Scientist: What is the target?

Colleague: An ArsR-type helix-turn-helix protein from Methanocorpusculaceae, possibly just one domain of it. The binder is an antibody Fv.

Scientist: Here is the target sequence: MTEQIFKALGDATRLRIVALLMQRELCVCEVMDCLDLSQPNASRHLTILKNAGVLSGRKQAQWAYYKISETFPEELYQYLSKTAPEIPGYAAAIERLHNSTAAEKCGCTHEEKKS

And the starting antibody: VH: EVQLVESGGGLVQPGGSLRLSCAASGFTYSTSETHWVRQAPGKGLEWVASINEGSGSTYYADSVKGRFTISADTSKNTAYLQMNSLRAEDTAVYYCARGDVINFFLMHYWGQGTLVTVSS VL: DIQMTQSPSSLSASVGDRVTITCRASQSISYGLAWYQQKPGKAPKLLIYSSSLLQSGVPSRFSGSRSGTDFTLTISSLQPEDFATYYCQQTNSSPRTFGQGTKVEIK

Predicted complex (target, then binder):
């Protein structure tokens, strides 16, 4: 488990994905837009992170959503939160997230409807 | 130093309308998320609406959908809450709040609130 | 909508006491929880975000923790200025619902 987590985080793209998802839950379209990734590439990285227990995923209609897993160690979360600004491309990814219309264009929604 | 100032509150009859303003000053960033949160007398905080000033996306609580409209004019650093078809249960102090440049969806900064009273 | 249930609704404490307030989410919100302090006649103030990260300028006697969907705000040694009402808020998704609040009063 610990080894799997470190292996999954040992990639520049996956570190950027995790840093974005520390902001809030995102759909795959938003991750693609913020990091300029193709759908197959984004899906591959998200699956690696999910299988390692870093992320949890859910589906709503046809869309996959991801967030930091409840089982992700809190000490690692705190460490990554402090070091995220040092990740190359972090500031650009956050800026893209702030201006992103990908959710609207893709049809994925962020409202927790009637759960 | 950063400041948010709400205005436009007052007394209005049921079915009436009011427009609240949230003027921002002192911020080093031009866009973030602006939120309206209300608090009825003696009650807790209730989220009302949010606008992402970058993307233009808006979000509303179910209790106000169709009656309230949030908007922003970034050239004036001001957000607005247009409140129509007001009801007695809308009586509250209305706060605006704003995120920082990184955690723009949080409520780092708050105004002092403006009172809206809906009464016959 | 995600329901946030705070407990207790109110508590009485003395200066120097350790105070614990809890907040339960009706479903998973990951780390997406914030804590606010509100004094009478004042706007709320952000204390903690992402469950445990202390906002700049907030005293270190405030801390947050989580276990599953249960979240805790702890004041390690209550000070006179800490008598206030505390709210949790889920920040994982919309709507970003608040708990009902916990009033901390002087004993």
């Amino acid at each position: 488990m610990t080894e799997q987590i470190f292996k999954a985080l040992g990639d520049a793209t996956r570190l950027r994905i995790v840093a974005l998802l520390m902001q809030r839950e995102l759909c795959v379209c938003e991750v693609m837009d913020c990091l300029d990734l193709s759908q197959p590439n984004a899906s591959r990285h998200l699956t690696i992170l999910k299988n390692a227990g870093v992320l949890s995923g859910r589906k709503q209609a046809q869309w996959a959503y991801y967030k930091i897993s409840e089982t992700f160690p809190e000490e690692l979360y705190q460490y990554l939160s402090k070091t995220a600004p040092e990740i190359p491309g972090y500031a650009a990814a956050i800026e893209r997230l702030h201006n992103s219309t990908a959710a609207e264009k893709c049809g994925c929604t962020h409202e927790e409807k009637k759960s | 130093e950063v400041q948010l100032v709400e205005s436009g509150g007052g007394l209005v009859q049921p079915g009436g309308s009011l427009r609240l303003s949230c003027a921002a000053s002192g911020f080093t960033y031009s866009t973030s998320e602006t939120h309206w949160v209300r608090q009825a007398p003696g009650k807790g905080l209730e989220w009302v609406a949010s606008i992402n000033e970058g993307s233009g996306s808006t979000y509303y609580a179910d209790s106000v959908k169709g009656r309230f409209t949030i908007s922003a004019d970034t050239s004036k650093n001001t957000a607005y809450l247009q409140m129509n078809s007001l009801r007695a249960e809308d009586t509250a102090v209305y706060y605006c709040a704003r995120g920082d440049v990184i955690n723009f969806f949080l409520m780092h900064y708050w105004g002092q609130g403006t009172l809206v009273t809906v009464s016959s | 909508d995600i329901q946030m249930t705070q407990s207790p609704s109110s508590l009485s404490a003395s200066v120097g006491d350790r105070v614990t307030i809890t907040c339960r989410a009706s479903q998973s919100i990951s780390y997406g929880l914030a804590w606010y302090q509100q004094k009478p006649g004042k706007a709320p103030k952000l204390l903690i975000y992402s469950s445990s990260l202390l906002q700049s300028g907030v005293p270190s006697r405030f801390s947050g923790s989580r276990s599953g969907t249960d979240f805790t705000l702890t004041i390690s040694s209550l000070q006179p200025e800490d008598f206030a009402t505390y709210y949790c808020q889920q920040t994982n998704s919309s709507p970003r619902t608040f708990g009902q609040g916990t009033k901390v009063e002087i004993k």

Where does it sit?

Colleague: The heavy chain meets the target's helices at Gln23, Leu97 and His98. The light chain covers the target from Lys67 to Ser81, across a strand, a loop and a helix. Numbering runs sequentially along each chain, without an antibody scheme. Structures and binding effects alike are computed, so however plausible, they remain predictions.

Scientist: What happens with heavy-chain Thr31Leu plus light-chain Ser30His and Ser52Asn? Thr31 hydrogen-bonds to the target's His98. Ser30 rests against Lys67 and bonds to the Ile68 backbone, while Ser52 bonds to Glu74 and Gln78.

Colleague: This mutant is predicted to destabilize the complex severely, leaving no reliable pose. Losing small hydroxyl side chains may be costly, but no single swap can be blamed.

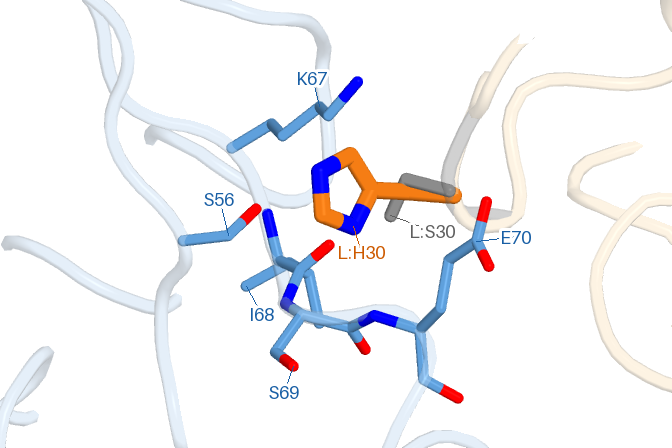
Light-chain Ser30His is overlaid on the earlier pose near Lys67, Ile68 and Glu70, with the old side chain gray, the new orange and the target blue. Only one of the repeated predictions is pictured each time, with dashes for its possible hydrogen bonds; the text follows the consensus of the predictions, so the two can differ.

Scientist: And heavy-chain Ile102Glu, in CDR-H3? The isoleucine only grazes the target's Gln23, Tyr90 and Ile94.

Colleague: It is predicted to stabilize the complex and becomes the running best. Glu102 makes a backbone hydrogen bond with Gln23. Heavy-chain Thr31, Ser55 and Tyr59 gain contacts, while heavy-chain Asn52 and Phe104 lose some. A polar residue may let the loop settle better than an underused hydrophobic one.

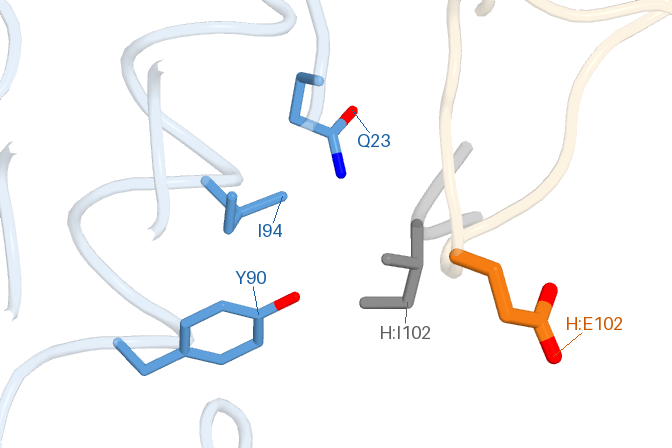
Heavy-chain Ile102Glu is shown with the target's Gln23, Tyr90 and Ile94.

Scientist: What about light-chain Ser94Thr, in CDR-L3? The serine shares a backbone-to-backbone hydrogen bond with the target's Glu112.

Colleague: Predicted stability is about the same, so serine stays. Threonine only brushes Glu112, suggesting that bond to the target's tail matters little.

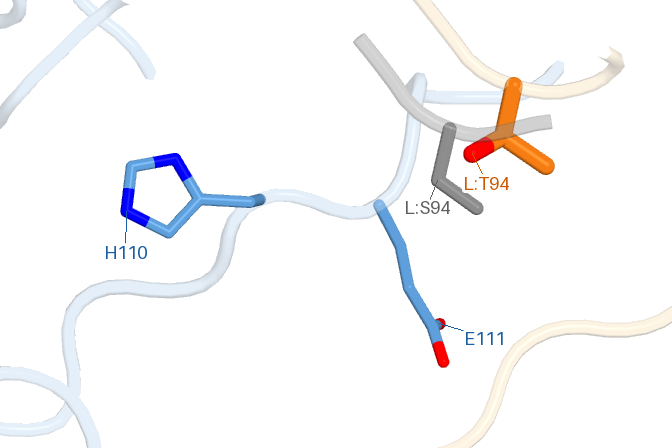
Light-chain Ser94Thr appears beside the target's His110 and Glu111.

Scientist: Heavy-chain Asn103 lies against the target's Gln23 and hydrogen-bonds to its backbone. How does Asn103Met fare?

Colleague: That swap is predicted to destabilize the complex and is dropped. Methionine still touches Gln23, but the bond disappears, and heavy-chain contacts shift around His98 and Asn99. The amide probably offers polar pairing that a thioether cannot.

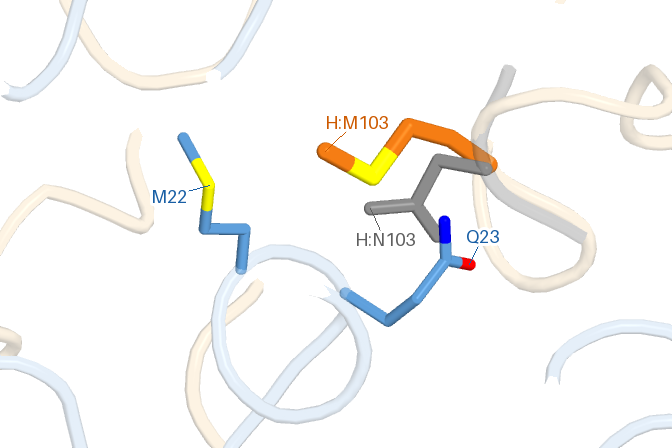
Heavy-chain Asn103Met is drawn with the target's Met22 and Gln23.

Scientist: In CDR-H2, heavy-chain Asn52 now has just a glancing contact with the target's His98. What does Asn52Pro do?

Colleague: Proline is predicted to destabilize the complex, so asparagine remains. It finds no lasting contact. Heavy-chain Phe104 and Phe105 gain packing, but heavy-chain Thr31, Ser55 and Glu102 lose interactions. Its rigid ring may distort the loop and unsettle its neighbors.

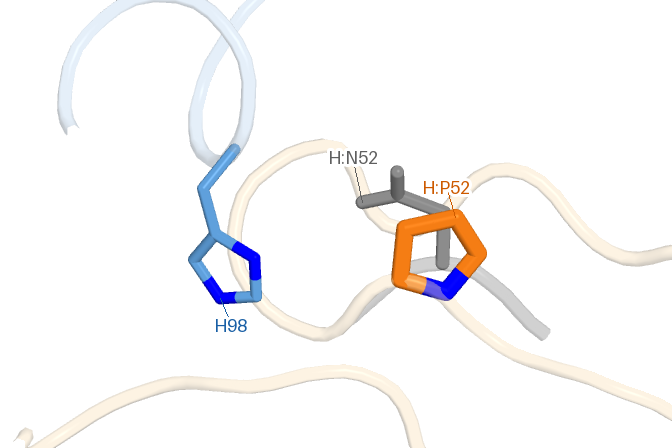
Heavy-chain Asn52Pro is shown near the target's His98.

Scientist: Take heavy-chain Phe105Tyr with light-chain Gly32Asn and Asn92Leu. Phe105 sits against the target's Gln23, Arg24 and Leu97. Gly32 has no consistent partner, and Asn92 skims Arg24, Glu25 and Lys67.

Colleague: Together they are predicted to stabilize the complex, giving a new running best. Tyr105 keeps touching Gln23 and Arg24 and adds a hydrogen bond to Arg24. Asn32 bonds to the backbones of Met22 and Gln23. Leu92 nestles against Glu25 and Lys67, pairing backbone to backbone with Glu25. A fuller grip on this stretch likely helps, though the credit cannot be divided.

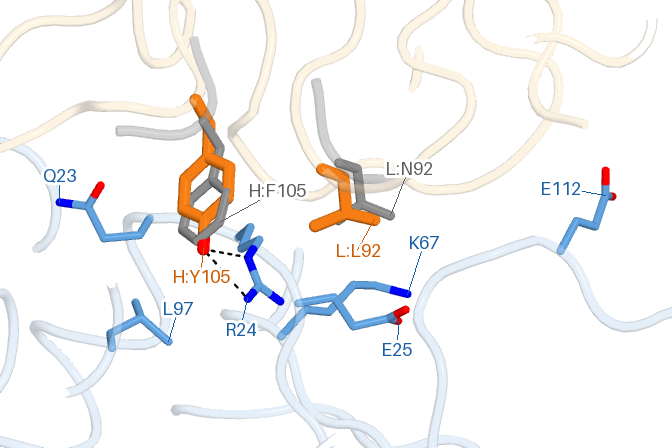
Heavy-chain Phe105Tyr and light-chain Asn92Leu appear with target residues including Gln23, Arg24, Glu25 and Lys67.

Scientist: What of light-chain Ser30Thr, in CDR-L1? The serine still touches the target's Lys67 and bonds to the Ile68 backbone.

Colleague: It is predicted to destabilize the complex and is not kept. Threonine retains the Lys67 contact but loses the bond, even as light-chain Arg66 trades packing for a salt bridge with Glu70. The added methyl may turn the hydroxyl away from the target's strand.

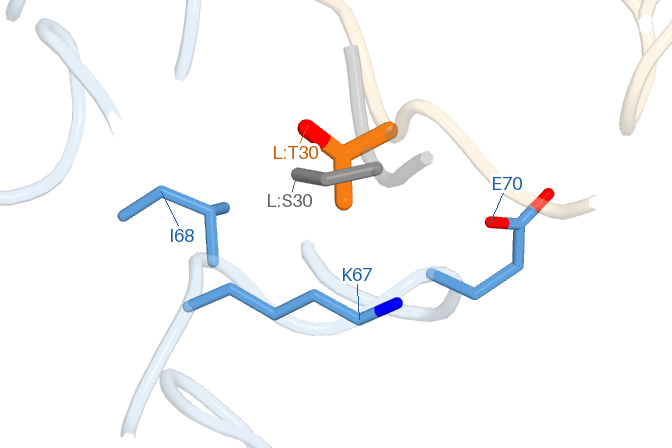
Light-chain Ser30Thr is shown with the target's Lys67, Ile68 and Glu70.

Scientist: Its neighbor, light-chain Tyr31, lies against the target's Ile68, Glu74 and Tyr77 and hydrogen-bonds to the backbones of Phe72 and Glu74. And Tyr31Ala?

Colleague: Alanine is predicted to destabilize the complex drastically, with no dependable pose, so tyrosine stays. A methyl can replace neither the ring nor its hydroxyl, which suggests this tyrosine is an anchor.

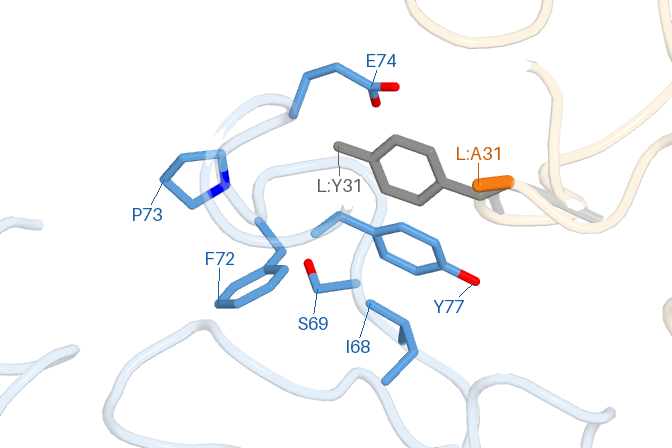
Light-chain Tyr31Ala is drawn among target residues including Ile68, Phe72, Glu74 and Tyr77.

Scientist: How about light-chain Ser52Lys, in CDR-L2? In the running best, the serine hydrogen-bonds to the target's Gln78.

Colleague: The mutant is predicted to destabilize the complex and is set aside. Lysine leans on Glu74 and forms a salt bridge with it, but the Gln78 bond goes. The charge pair may not repay the cost of ordering a long, flexible side chain.

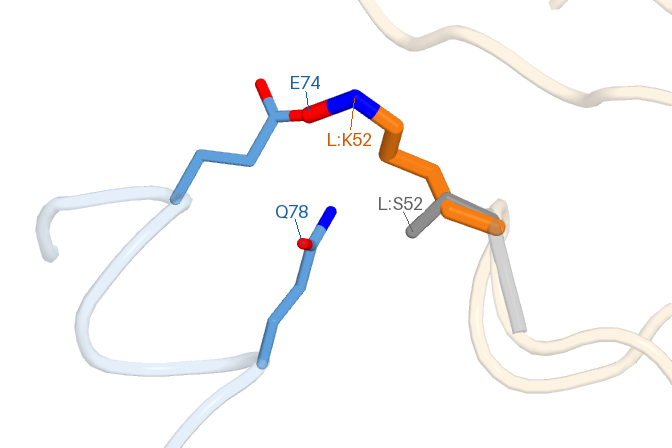
Light-chain Ser52Lys appears with the target's Glu74 and Gln78.

Scientist: Heavy-chain Glu102 has its backbone bond with the target's Gln23, and now also touches and hydrogen-bonds to Tyr90. What does Glu102Asp change?

Colleague: Predicted stability is essentially unchanged, and glutamate is retained. Aspartate keeps the Gln23 bond but loses Tyr90, and heavy-chain Thr31, Asn103 and Tyr105 shed contacts too. Either acid seems to serve, so reaching Tyr90 looks optional.

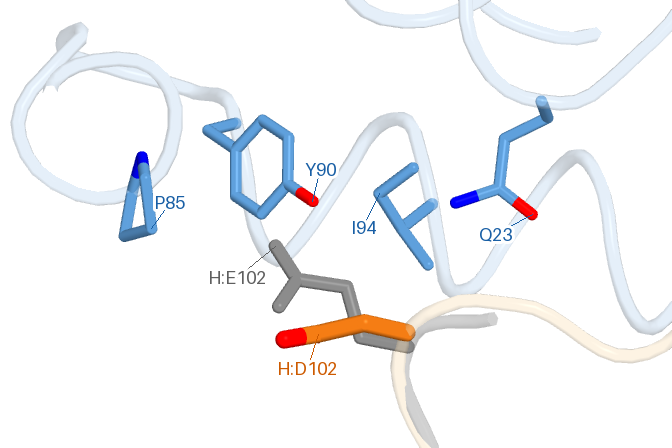
Heavy-chain Glu102Asp is shown with the target's Gln23, Pro85, Tyr90 and Ile94.

Scientist: And light-chain Ser93Arg, in CDR-L3? The serine makes only faint contact with the target's Glu25.

Colleague: Arginine is predicted to stabilize the complex and joins the running best. It forms a salt bridge with Glu25, which apparently outweighs any repulsion from the target's nearby Arg58. Here, unlike at light-chain 52, the charge pair displaces no hydrogen bond.

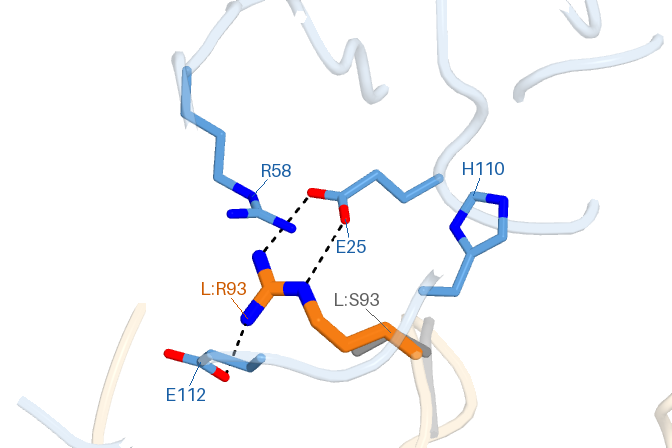
Light-chain Ser93Arg is drawn with the target's Glu25, Arg58, His110 and Glu112.

Scientist: Consider heavy-chain Val101Phe and Tyr105Asp with light-chain Tyr31Leu. Val101 grazes the target's Ile94, and Tyr105 rests against Gln23 and Arg24. Tyr31 holds its contacts with Ile68, Phe72, Glu74 and Tyr77.

Colleague: The combination is predicted to destabilize the complex greatly and is discarded, with no trustworthy pose. Given the alanine result, losing light-chain Tyr31 is a plausible cause, but the other swaps may contribute.

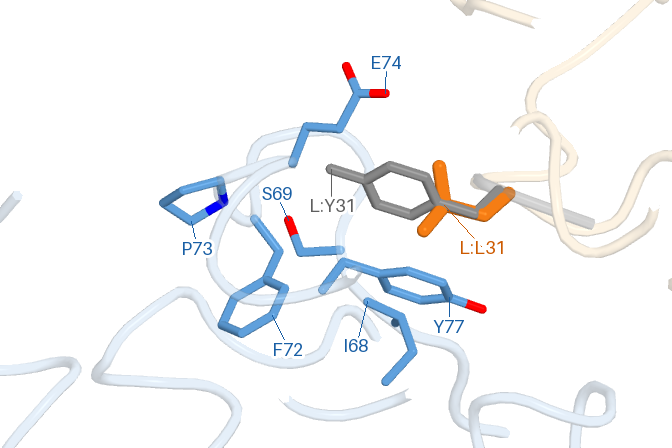
Light-chain Tyr31Leu is overlaid on the earlier pose near the target's Ile68, Phe72, Glu74 and Tyr77.

Scientist: Heavy-chain Gly54, in CDR-H2, lightly brushes the target's His98 and Asn99. What comes of Gly54Thr?

Colleague: Threonine is predicted to destabilize the complex, so glycine stays. It settles against Asn99, and light-chain Ser94 gains contact with Glu111, so the contacts don't explain the result. Perhaps the loop needs a backbone shape that glycine adopts more easily.

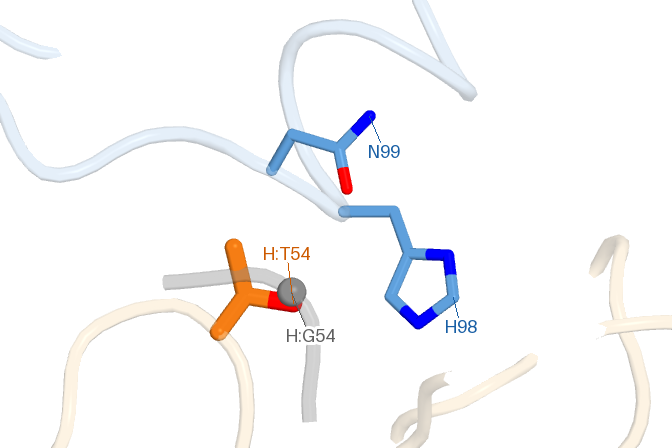
Heavy-chain Gly54Thr appears beside the target's His98 and Asn99.

Scientist: What about heavy-chain Phe104Ile, in CDR-H3? The ring lies against the target's His98.

Colleague: This swap is predicted to stabilize the complex and is carried into the running best. Isoleucine keeps the His98 contact, heavy-chain Tyr105 now reaches His98 too, and heavy-chain Thr31 touches and bonds to Asn99. The smaller side chain may let its neighbors close in on that helix.

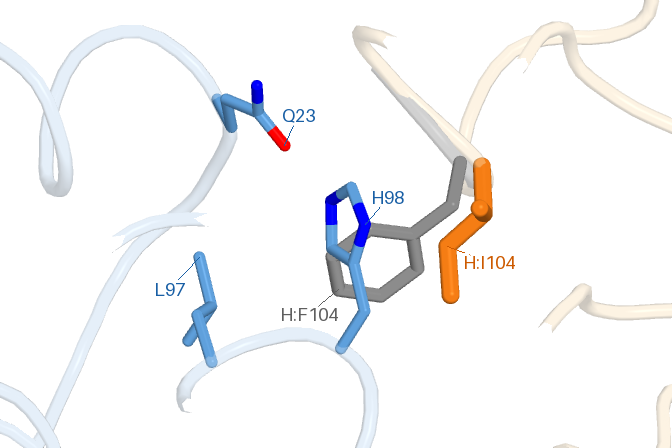
Heavy-chain Phe104Ile is shown with the target's Gln23, Leu97 and His98.

Scientist: And heavy-chain Thr31His, in CDR-H1? The threonine sits against the target's His98 and Asn99, with that bond to Asn99.

Colleague: The predicted effect is about neutral, and threonine stays. Histidine merely skims Asn99, so these contacts appear dispensable. That also cautions against crediting them for the isoleucine's gain.

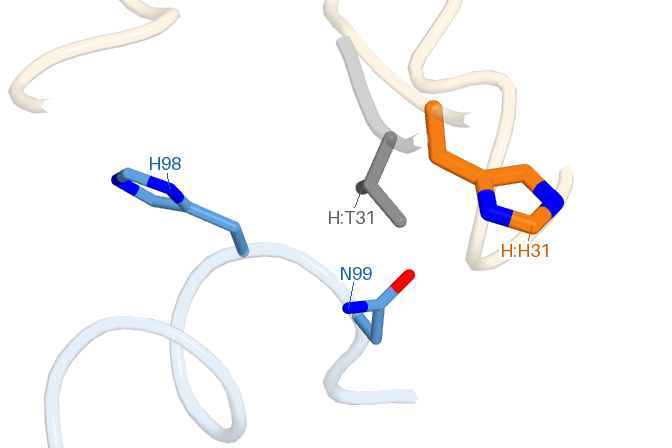
Heavy-chain Thr31His is drawn near the target's His98 and Asn99.

Scientist: What happens with heavy-chain Tyr105Trp plus light-chain Ser30Asn and Leu53Trp? Tyr105 touches the target's Gln23, Arg24, Leu97 and His98 and hydrogen-bonds to Arg24. Ser30 holds Lys67 and the Ile68 backbone, while Leu53 grazes Gln78 and Ser81.

Colleague: They are predicted to destabilize the complex sharply, and no convincing pose emerges, so none is kept. All are larger residues and may crowd the interface, but their effects cannot be separated.

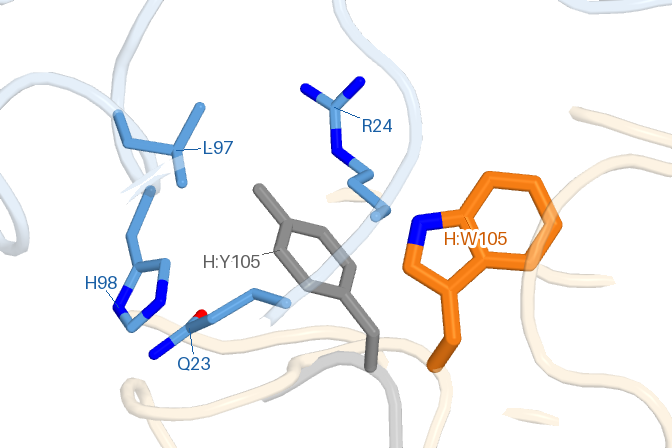
Heavy-chain Tyr105Trp is overlaid on the earlier pose with the target's Gln23, Arg24, Leu97 and His98.

Scientist: Which design comes out best overall?

Colleague: The one with heavy-chain Ile102Glu, Phe104Ile and Phe105Tyr, and light-chain Gly32Asn, Asn92Leu and Ser93Arg. It is predicted to form a far more stable complex than the start, with a confidently modelled interface.

Its sequence is: VH: EVQLVESGGGLVQPGGSLRLSCAASGFTYSTSETHWVRQAPGKGLEWVASINEGSGSTYYADSVKGRFTISADTSKNTAYLQMNSLRAEDTAVYYCARGDVENIYLMHYWGQGTLVTVSS VL: DIQMTQSPSSLSASVGDRVTITCRASQSISYNLAWYQQKPGKAPKLLIYSSSLLQSGVPSRFSGSRSGTDFTLTISSLQPEDFATYYCQQTLRSPRTFGQGTKVEIK

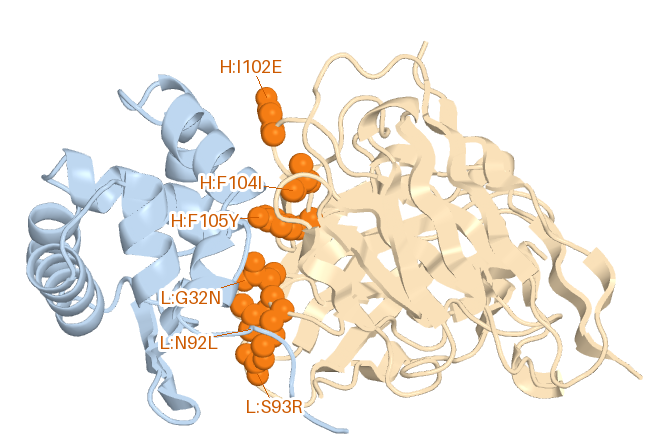
The whole final complex shows the target in pale blue, the binder in pale orange and side chains that differ from the start as orange spheres.

Scientist: So what does this target want from a binder?

Colleague: In the light chain, the predictions favor Tyr31 as an anchor among the target's Ile68, Glu74 and Tyr77. They favor small serines at light-chain 30 and 52, bonding to the Ile68 backbone and Gln78, and arginine at light-chain 93, opposite Glu25.

In the heavy chain, they favor an acid at 102 and an amide at 103 beside the target's Gln23, with a compact hydrophobe at 104 against His98. Heavy-chain Tyr105 and light-chain Asn32 and Leu92 complete the hold on Met22 through Glu25, though they are supported only as a group. Heavy-chain 31 and light-chain 94 look more forgiving.

The predictions argue against stripping away light-chain Tyr31, enlarging those serines, or putting methionine at heavy-chain 103, proline at heavy-chain 52 or threonine at heavy-chain 54. A new salt bridge looks worthwhile where it fills an underused position, and less so where it displaces a hydrogen bond.